The target is a RING-type domain-containing protein, possibly just one domain of it: MSKEDSLPPNCYVCNENFEATLNELHYCICDIAICSKCINSVKKSENFWICPKCNTENDVEKSMLFRTT

The starting nanobody, numbered sequentially rather than by an antibody scheme: QVQLQESGGGLVQPGGSLRLSCAASGFTSSYSRSYWVRQAPEKGLEWVSTISDHGGPIYYKDSVKGRFTVSRDNAKNTLYLQMNSLKPEDAAQYYCAKIIFYYDHSHSNYISDSYRGQGTQVTVSS

Computed backbone of the complex, before any changes:
């Protein structure tokens, strides 16, 4: 039971809880998520971000759990 | 194509129980994470629980701990949410959601895609 560290629904960077705004999180295969505010600090480009834990390159929009269509 | 179908919702009295199912079909070899989420009228989409497809930790929203249990039947590719001691505040449309990670050989990195079903309604009436 650890919700404060780096696991969803908490942001890996700021550790804020997003359980009521889950659509703001961007996920990585290594089991972390980053909120829409913090993702700007790890973006490689407008469309890609680099996971600060595992260095995986992720699509900004496609890494969200619930996307607008 | 990946499809998710929730079922098992219904009308119960406070203190009652329901078991929700989420049947997944489509792709099978991808790494994924699954979520139970819910949405009540005039509220945002609320996280309930997280489970990985490889037996990682299961996490619950604080207000449902001890009342809700997530489980998985990998042979049936089905996720379950057992809801006990239901309260009026648990009434919502419940969705299972899945984020799937694919390796993109063209760019030598992972991409992800997310899916959810139509949801199943849980109503708790006094």
């Amino acid at each position: 039971m650890s919700k404060e560290d780096s696991l969803p629904p908490n942001c890996y960077v700021c550790n804020e809880n997003f359980e009521a705004t889950l659509n703001e999180l961007h996920y990585c295969i290594c089991d972390i998520a980053i909120c829409s505010k913090c993702i700007n600090s790890v973006k490689k480009s407008e469309n890609f971000w680099i996971c600060p834990k595992c260095n995986t390159e992720n699509d900004v929009e496609k890494s969200m759990l619930f996307r607008t269509t | 194509q990946v499809q998710l179908q929730e079922s098992g919702g219904g009308l119960v009295q406070p203190g009652g129980s329901l078991r929700l199912s989420c049947a997944a079909s489509g792709f099978t070899s991808s790494y994924s994470r699954s979520y139970w989420v819910r949405q009540a009228p005039e509220k945002g989409l609320e996280w309930v629980s997280t489970i990985s497809d490889h037996g990682g930790p299961i996490y619950y929203k604080d207000s449902v701990k001890g009342r809700f249990t997530v489980s998985r039947d990998n042979a049936k590719n089905t996720l379950y949410l057992q809801m006990n001691s239901l309260k009026p505040e648990d009434a919502a449309q419940y969705y299972c959601a899945k984020i799937i990670f694919y390796y993109d050989h063209s760019h030598s990195n992972y991409i992800s895609d997310s899916y959810r079903g139509q949801g199943t309604q849980v109503t708790v009436s006094s």

Nothing here is measured in the lab: the structures and all effects on binding are computed predictions.

The first candidate, p.Tyr59Phe + p.Ala97Ser + p.Ser112Tyr + p.Ser114Val, is predicted to destabilize the complex relative to the starting nanobody, which stays the baseline. In that baseline, CDR2 Tyr59 rests on target Leu7 and CDR3 Ala97 on target Phe66. Two CDR3 serines hydrogen-bond to the target backbone, Ser112 at Lys62 and Ser63, and Ser114 at Leu65. Losing these small polar side chains may hurt, but the variant has no reliable pose and no single replacement can be blamed.

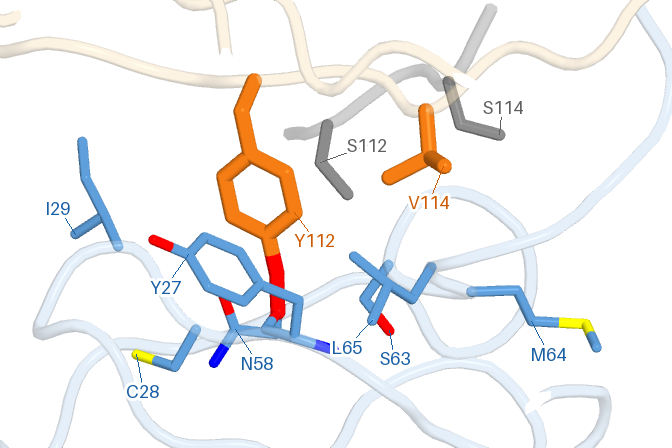
Replacements p.Ser112Tyr + p.Ser114Val near target Tyr27, Ser63 and Leu65, with old side chains gray, new ones orange and target residues blue. Each close-up shows one of several predicted models, with close polar atoms joined by dashes; the text follows the consensus of the predictions, so the two can differ.

With p.Asn109Gly, predicted affinity is about unchanged. CDR3 Asn109 lies against target Glu57, whereas glycine has no steady partner, and binder Tyr110 also loses target Thr56. These contacts seem dispensable in this setting, and the baseline stands.

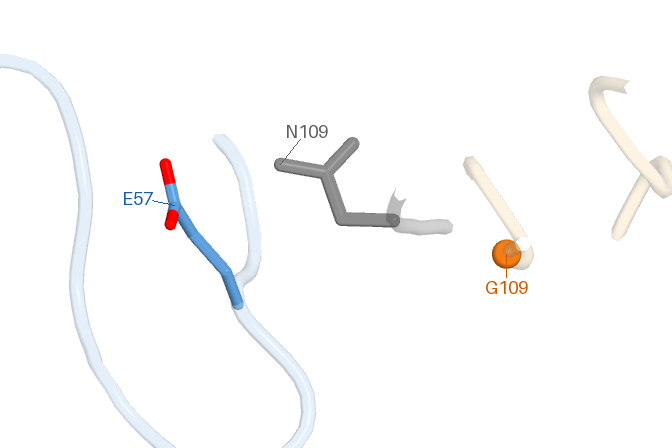
The site of p.Asn109Gly beside target Glu57.

The combination p.Tyr35Lys + p.Tyr59His + p.Ile99Val + p.Ser112Tyr is inferior by the score. CDR1 Tyr35 and CDR3 Ile99 both cover target Tyr27 and Leu65 in the baseline. A lysine charge could be costly on that largely nonpolar patch, although four simultaneous changes and an uncertain pose leave this a guess.

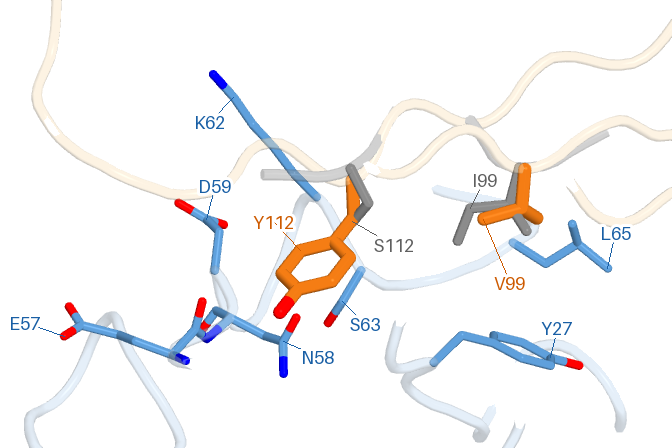
Replacements p.Ile99Val + p.Ser112Tyr laid onto the earlier pose, near target Tyr27, Lys62, Ser63 and Leu65.

Next, p.Ser30Asp leaves the predicted stability of the complex essentially where it was. Neither serine nor aspartate at this CDR1 position keeps contact with the target, so the new charge has no evident partner. It is not carried forward.

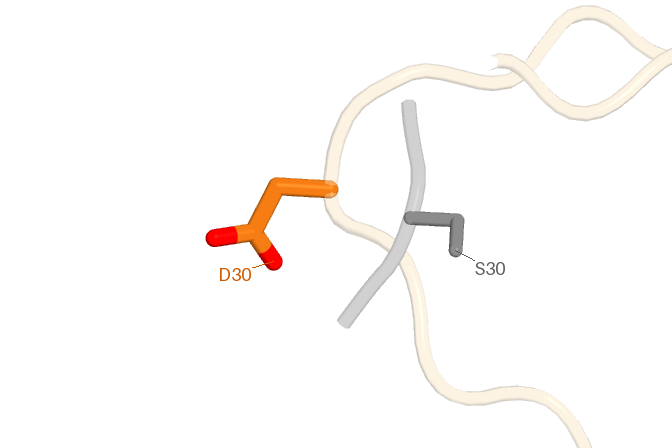
The site of p.Ser30Asp, with no target residue near enough to draw.

For p.His54Arg + p.Asn109Pro + p.Ile111Lys + p.Ser114Asp, predicted affinity falls. CDR2 His54 and CDR3 Ile111 have no steady contacts to lose, while binder Asn109 and Ser114 meet target Glu57 and Leu65, respectively. Proline might restrict the loop, and aspartate might sit poorly beside leucine, but the variant cannot be placed well enough to tell.

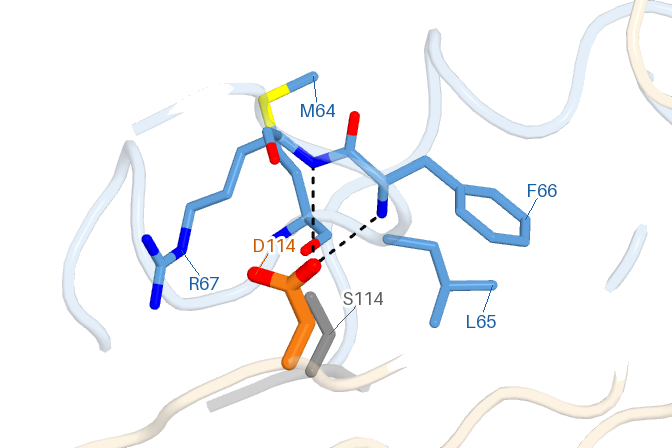
Replacement p.Ser114Asp alongside target Met64, Leu65, Phe66 and Arg67.

Candidate p.Arg33Phe + p.Ala97Arg + p.Tyr110Trp + p.Ser112Asp is predicted to destabilize the complex. Phenylalanine cannot reproduce the salt bridge from CDR1 Arg33 to target Asp31, and arginine at 97 brings bulk and charge where alanine meets target Phe66. Either could matter, as could enlarging CDR3 Tyr110 against target Ile29 and Thr56. No dependable pose emerges.

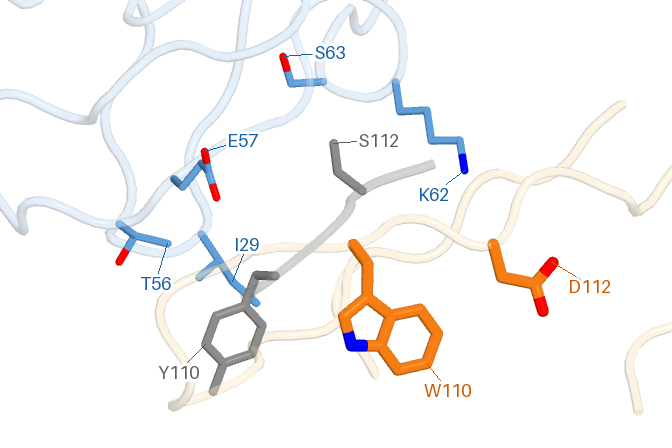
Replacements p.Tyr110Trp + p.Ser112Asp with target Ile29, Thr56, Lys62 and Ser63.

By the score, p.Asn109Lys is level with the baseline. Lysine turns the contact with target Glu57 into a salt bridge, while binder Tyr59 loses its hold on target Leu7. The two may offset each other, or the ion pair may barely repay the cost of shedding water. Asparagine is retained.

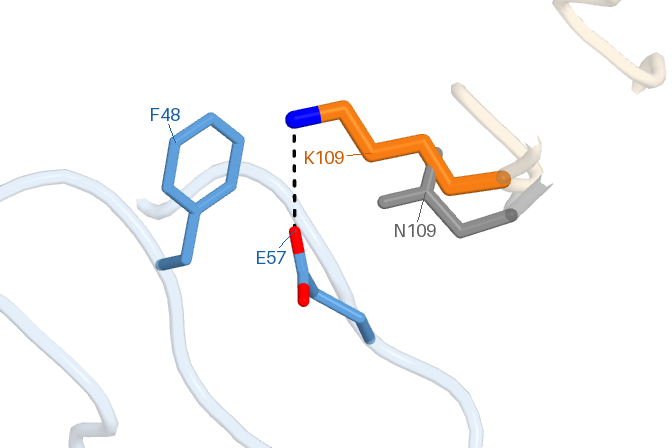
Replacement p.Asn109Lys near target Phe48 and Glu57.

With p.Ser114Ile alone, predicted affinity falls. Serine lies against target Leu65 and hydrogen-bonds to its backbone. Isoleucine lacks the hydroxyl and branches close to the main chain, which may make for an awkward fit, though its own contacts remain unresolved.

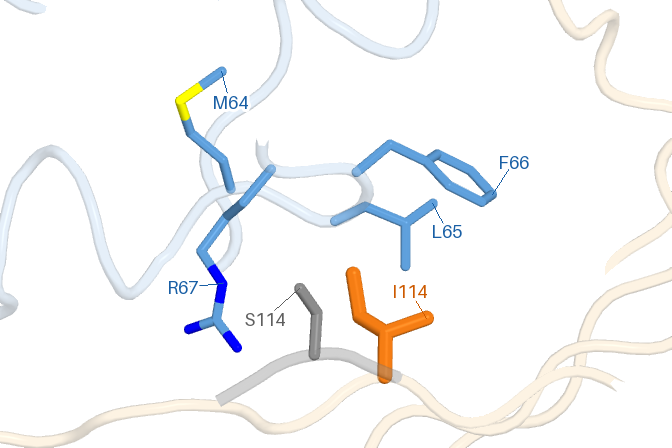
Replacement p.Ser114Ile beside the target stretch from Met64 to Arg67.

The single replacement p.Ile99Ala is predicted to stabilize the complex greatly, and it becomes the baseline. Isoleucine touches target Tyr27 and Leu65, while alanine keeps only Leu65. Binder Tyr35 gains target Phe66 as binder Ala97 and Arg116 stop packing against it, and binder Asn109 gains target Asn58. There are apparent costs too: binder Ser112 loses its bond to target Ser63, and framework Glu46 approaches the like-charged target Glu19. A plausible reading is that the smaller side chain lets the surrounding surfaces settle together more comfortably.

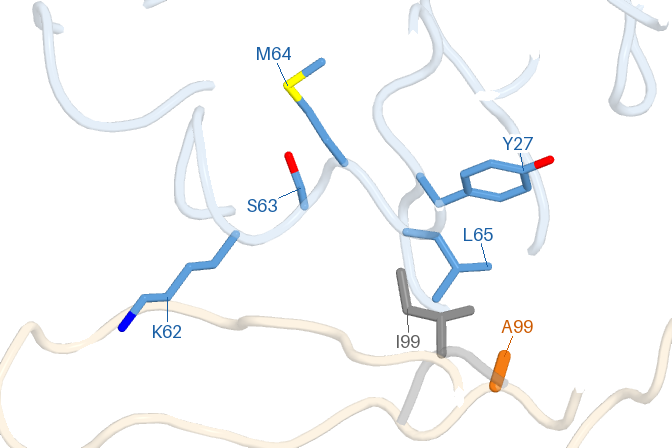
Replacement p.Ile99Ala with target Tyr27 and Lys62 through Leu65.

On the Ala99 baseline, p.Ser108Gly is far inferior by the score. CDR3 Ser108 only grazes target Glu57, and glycine has no steady contact. Neighbouring Asn109 loses target Asp59, although framework Val37 gains target Leu22. These small shifts hardly explain so large an effect, and added loop flexibility may contribute.

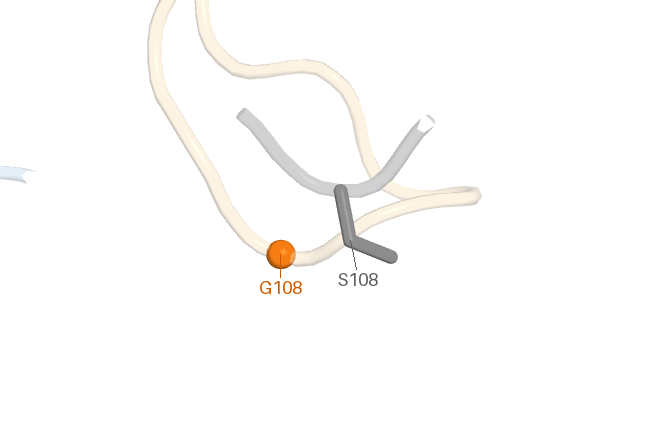
The site of p.Ser108Gly, with no target residue within drawing distance.

When p.Asn109Gly is tried on this baseline, predicted affinity falls sharply. Asparagine now lies along target Glu57, Asn58 and Asp59, and glycine gives all of that up. Binder Ile111 also loses target Asp59, and binder Asp113 its salt bridge to target Arg67. The same replacement is neutral in the starting nanobody, so its cost appears to depend on how the loop is seated.

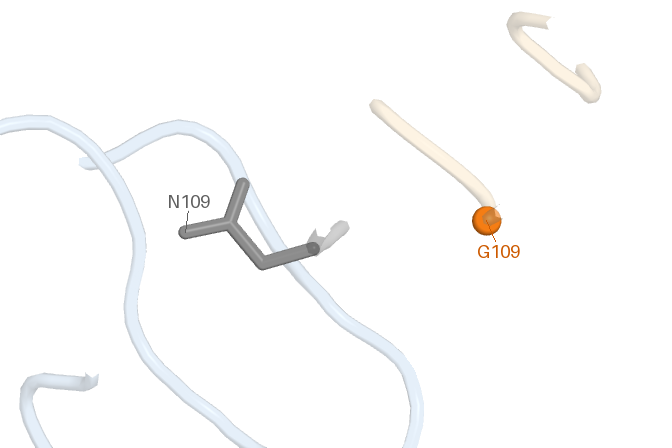
Replacement p.Asn109Gly with the old binder laid onto the new pose and no target residue close enough to show.

Together, p.Ala99Ile + p.Asn109Thr + p.Tyr110Trp + p.Ser114Asp are predicted to destabilize the complex severely. On the target, the restored isoleucine regains Tyr27, threonine trades Asp59 for Phe48, tryptophan adds Ile29, and aspartate shifts the backbone bond from Leu65 to Phe66. Binder Ala97 regains target Phe66, while binder Tyr35 and Val37 lose it. Undoing the favorable Ala99 is the obvious suspect, though its share is not isolated.

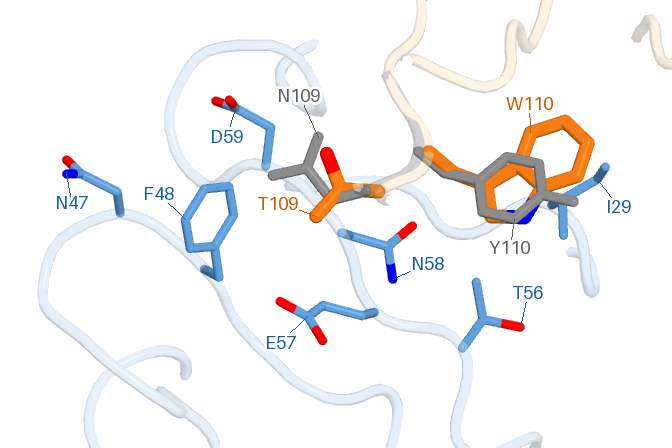
Replacements p.Asn109Thr + p.Tyr110Trp near target Ile29, Phe48 and Thr56 through Asp59.

The set p.Phe101Arg + p.Ser108Gly + p.Asn109Tyr + p.Ser114Asp proves much inferior by the score. CDR3 Phe101 normally spreads over target Tyr27, Cys28 and Ile29, a surface likely to suit an aromatic ring more than a charged arginine. Gly108 is also costly by itself. Without a trustworthy pose, the contributions cannot be traced further.

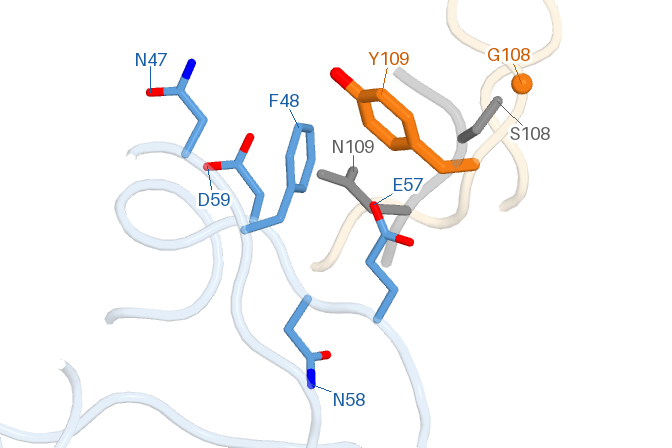
Replacements p.Ser108Gly + p.Asn109Tyr facing target Asn47, Phe48 and Glu57 through Asp59.

For p.Ser112Trp, predicted affinity falls steeply. Ser112 makes hydrogen bonds with target Lys62 and Arg67. Tryptophan instead bonds to the backbone of target Tyr27 and spreads across that residue, Cys28, Ile29, Ser63 and Leu65. Meanwhile, binder Phe101 loses target Tyr27 and Cys28, and binder Tyr110 loses its backbone pairing with target Glu57. The large ring seems to win its contacts by displacing more useful ones.

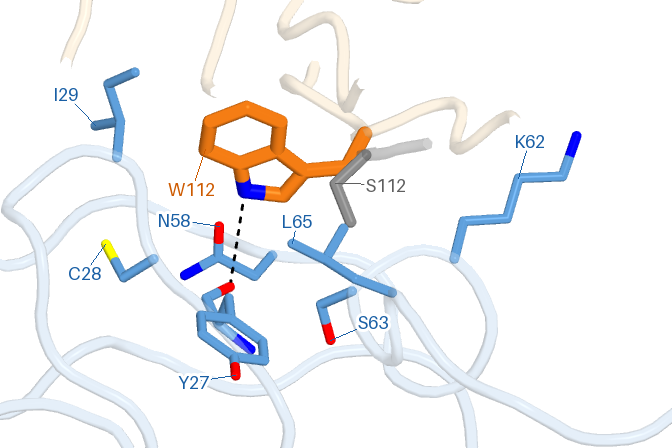
Replacement p.Ser112Trp among target Tyr27, Cys28, Ile29, Lys62 and Leu65.

In CDR2, p.Tyr59Val is predicted to destabilize the complex strongly. Tyrosine reaches target Leu7, whereas valine makes no lasting contact. Valine is hydrophobic but probably too short to span the gap.

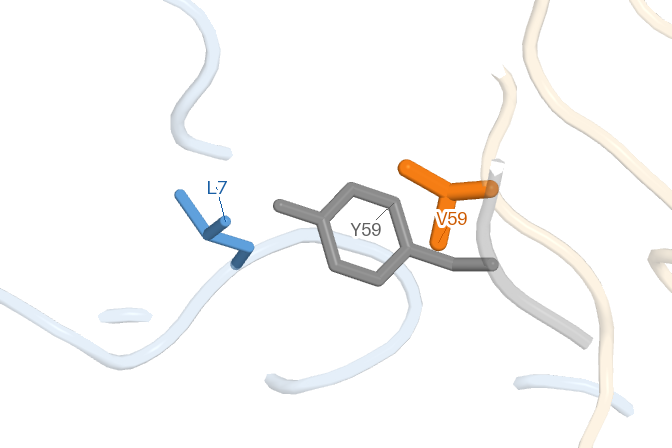
Replacement p.Tyr59Val opposite target Leu7.

At the base of CDR3, p.Ala97Ser is far inferior by the score. Both side chains merely brush target Phe66, and binder Phe101 even gains target Leu65, so the contacts do not explain the result. A hydroxyl left without a partner in nonpolar surroundings is one possibility.

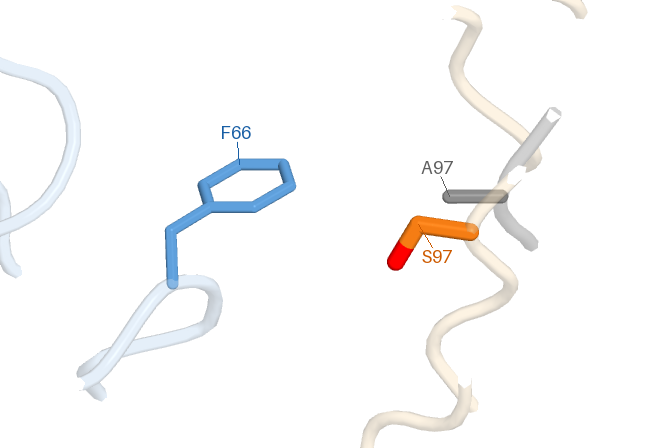
Replacement p.Ala97Ser next to target Phe66.

With p.Ala99Ile + p.Asn109Pro + p.Ile111Glu + p.Ser114Asp, predicted affinity falls a long way. Binder Ile111 rests on target Asp59 and Lys62 in the baseline, so glutamate would face a like charge as well as an opposite one. Bulk also returns to position 99, and proline constrains the loop. Any of these could contribute, but the bound arrangement is uncertain.

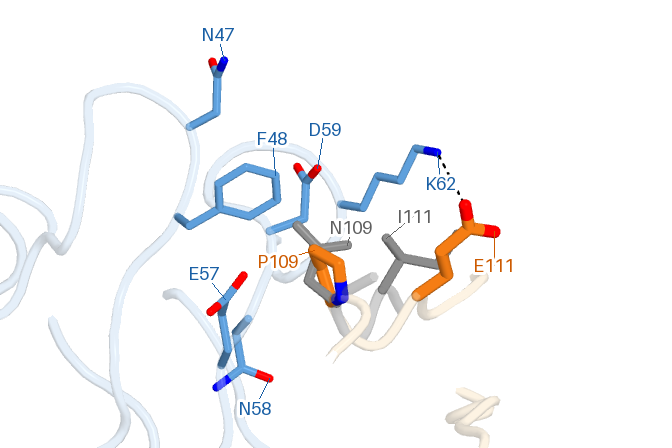
Replacements p.Asn109Pro + p.Ile111Glu near target Phe48, Glu57, Asp59 and Lys62.

Candidate p.Ser34Thr + p.Ser108Gly + p.Asn109Gly + p.Ser114Leu is superior by the score, and all four replacements join Ala99 in the baseline. CDR1 position 34 has no steady target contact before or after. The glycines only skim target Phe48 and Glu57, giving up the asparagine's broader contacts, while binder Tyr110 picks up target Asn58. Leu114 forfeits serine's hydrogen bond but covers both target Leu65 and Phe66.

That hydrophobic match may help, with leucine branching farther from the backbone than the isoleucine tried on the starting nanobody. Still, no replacement can take the credit alone. Each glycine is very costly by itself on the Ala99 baseline, so single results are an unreliable guide to this combination.

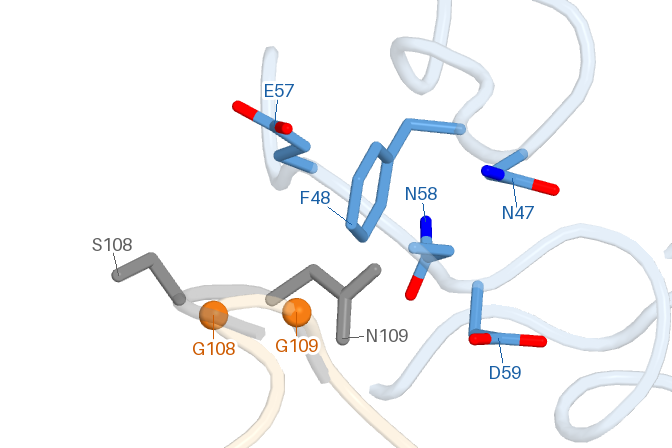
Replacements p.Ser108Gly + p.Asn109Gly with target Phe48, Glu57, Asn58 and Asp59.

From this baseline, p.Leu114Gln is predicted to destabilize the complex greatly. Glutamine keeps leucine's contacts with target Leu65 and Phe66, extends to Arg67 and hydrogen-bonds to the backbone along that stretch. Binder Tyr110 gains target Ile29, and binder Glu46 is no longer close to target Glu19, but binder Asp113 loses its salt bridge to target Arg67. The new polar bonds apparently fail to make up for that bridge and for leucine's nonpolar surface.

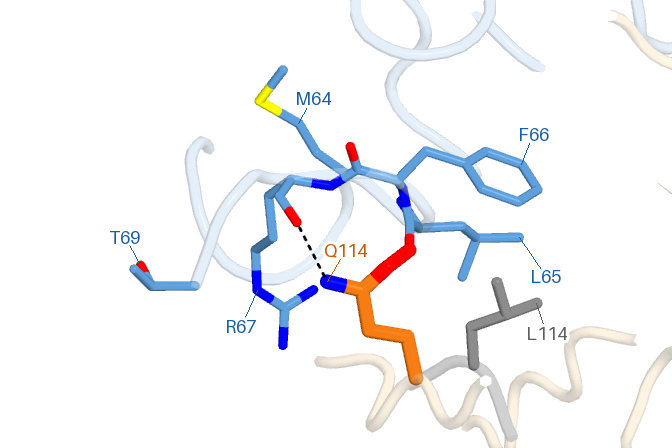
Replacement p.Leu114Gln alongside target Leu65, Phe66 and Arg67.

The best design overall carries p.Ser34Thr + p.Ile99Ala + p.Ser108Gly + p.Asn109Gly + p.Ser114Leu. It is far superior to the start by the score, and its interface is modelled with moderate confidence.

Its sequence: QVQLQESGGGLVQPGGSLRLSCAASGFTSSYSRTYWVRQAPEKGLEWVSTISDHGGPIYYKDSVKGRFTVSRDNAKNTLYLQMNSLKPEDAAQYYCAKAIFYYDHSHGGYISDLYRGQGTQVTVSS

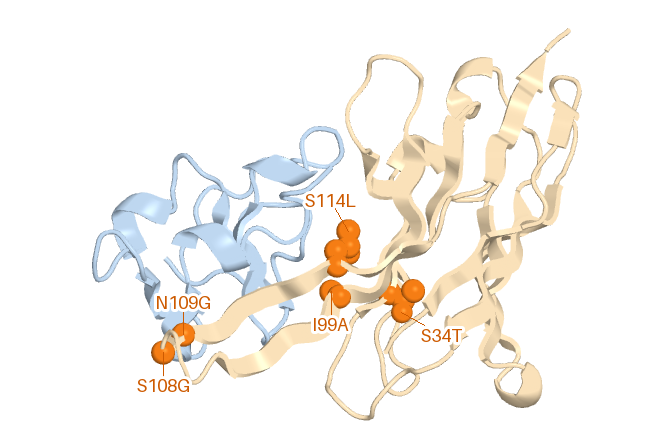
The whole final complex, with the target pale blue, the binder pale orange and side chains that differ from the start as orange spheres.

The predictions favor a binder that covers target Leu65 and Phe66 with well-sized, largely nonpolar side chains: Tyr35, framework Leu45, Leu114 and a small Ala99, the clearest single gain. They also favor keeping the reach of binder Tyr59 toward target Leu7. In the best model, binder Phe101 covers target Tyr27 through Ile29, and framework Trp47 lies on target Pro9, Glu19 and Leu22. Binder Arg33, Lys61 and Asp113 pair with target Asp31, Glu19 and Arg67, respectively, though none of those charges is tested alone.

Along CDR3, the favored arrangement has His107 hydrogen-bonded to target Asp59, the Tyr110 backbone paired with target Glu57 and Asp59, and a compact Ser112 bonded to target Lys62. Glycines at 108 and 109 are favored only as part of the combination with Thr34 and Leu114. On the binder, the predictions argue against bulk at 99 or 112, serine at 97, a short side chain at 59, and isoleucine or glutamine at 114. Extra contacts are a poor bargain on this target when they displace the backbone bonds and salt bridges already in place.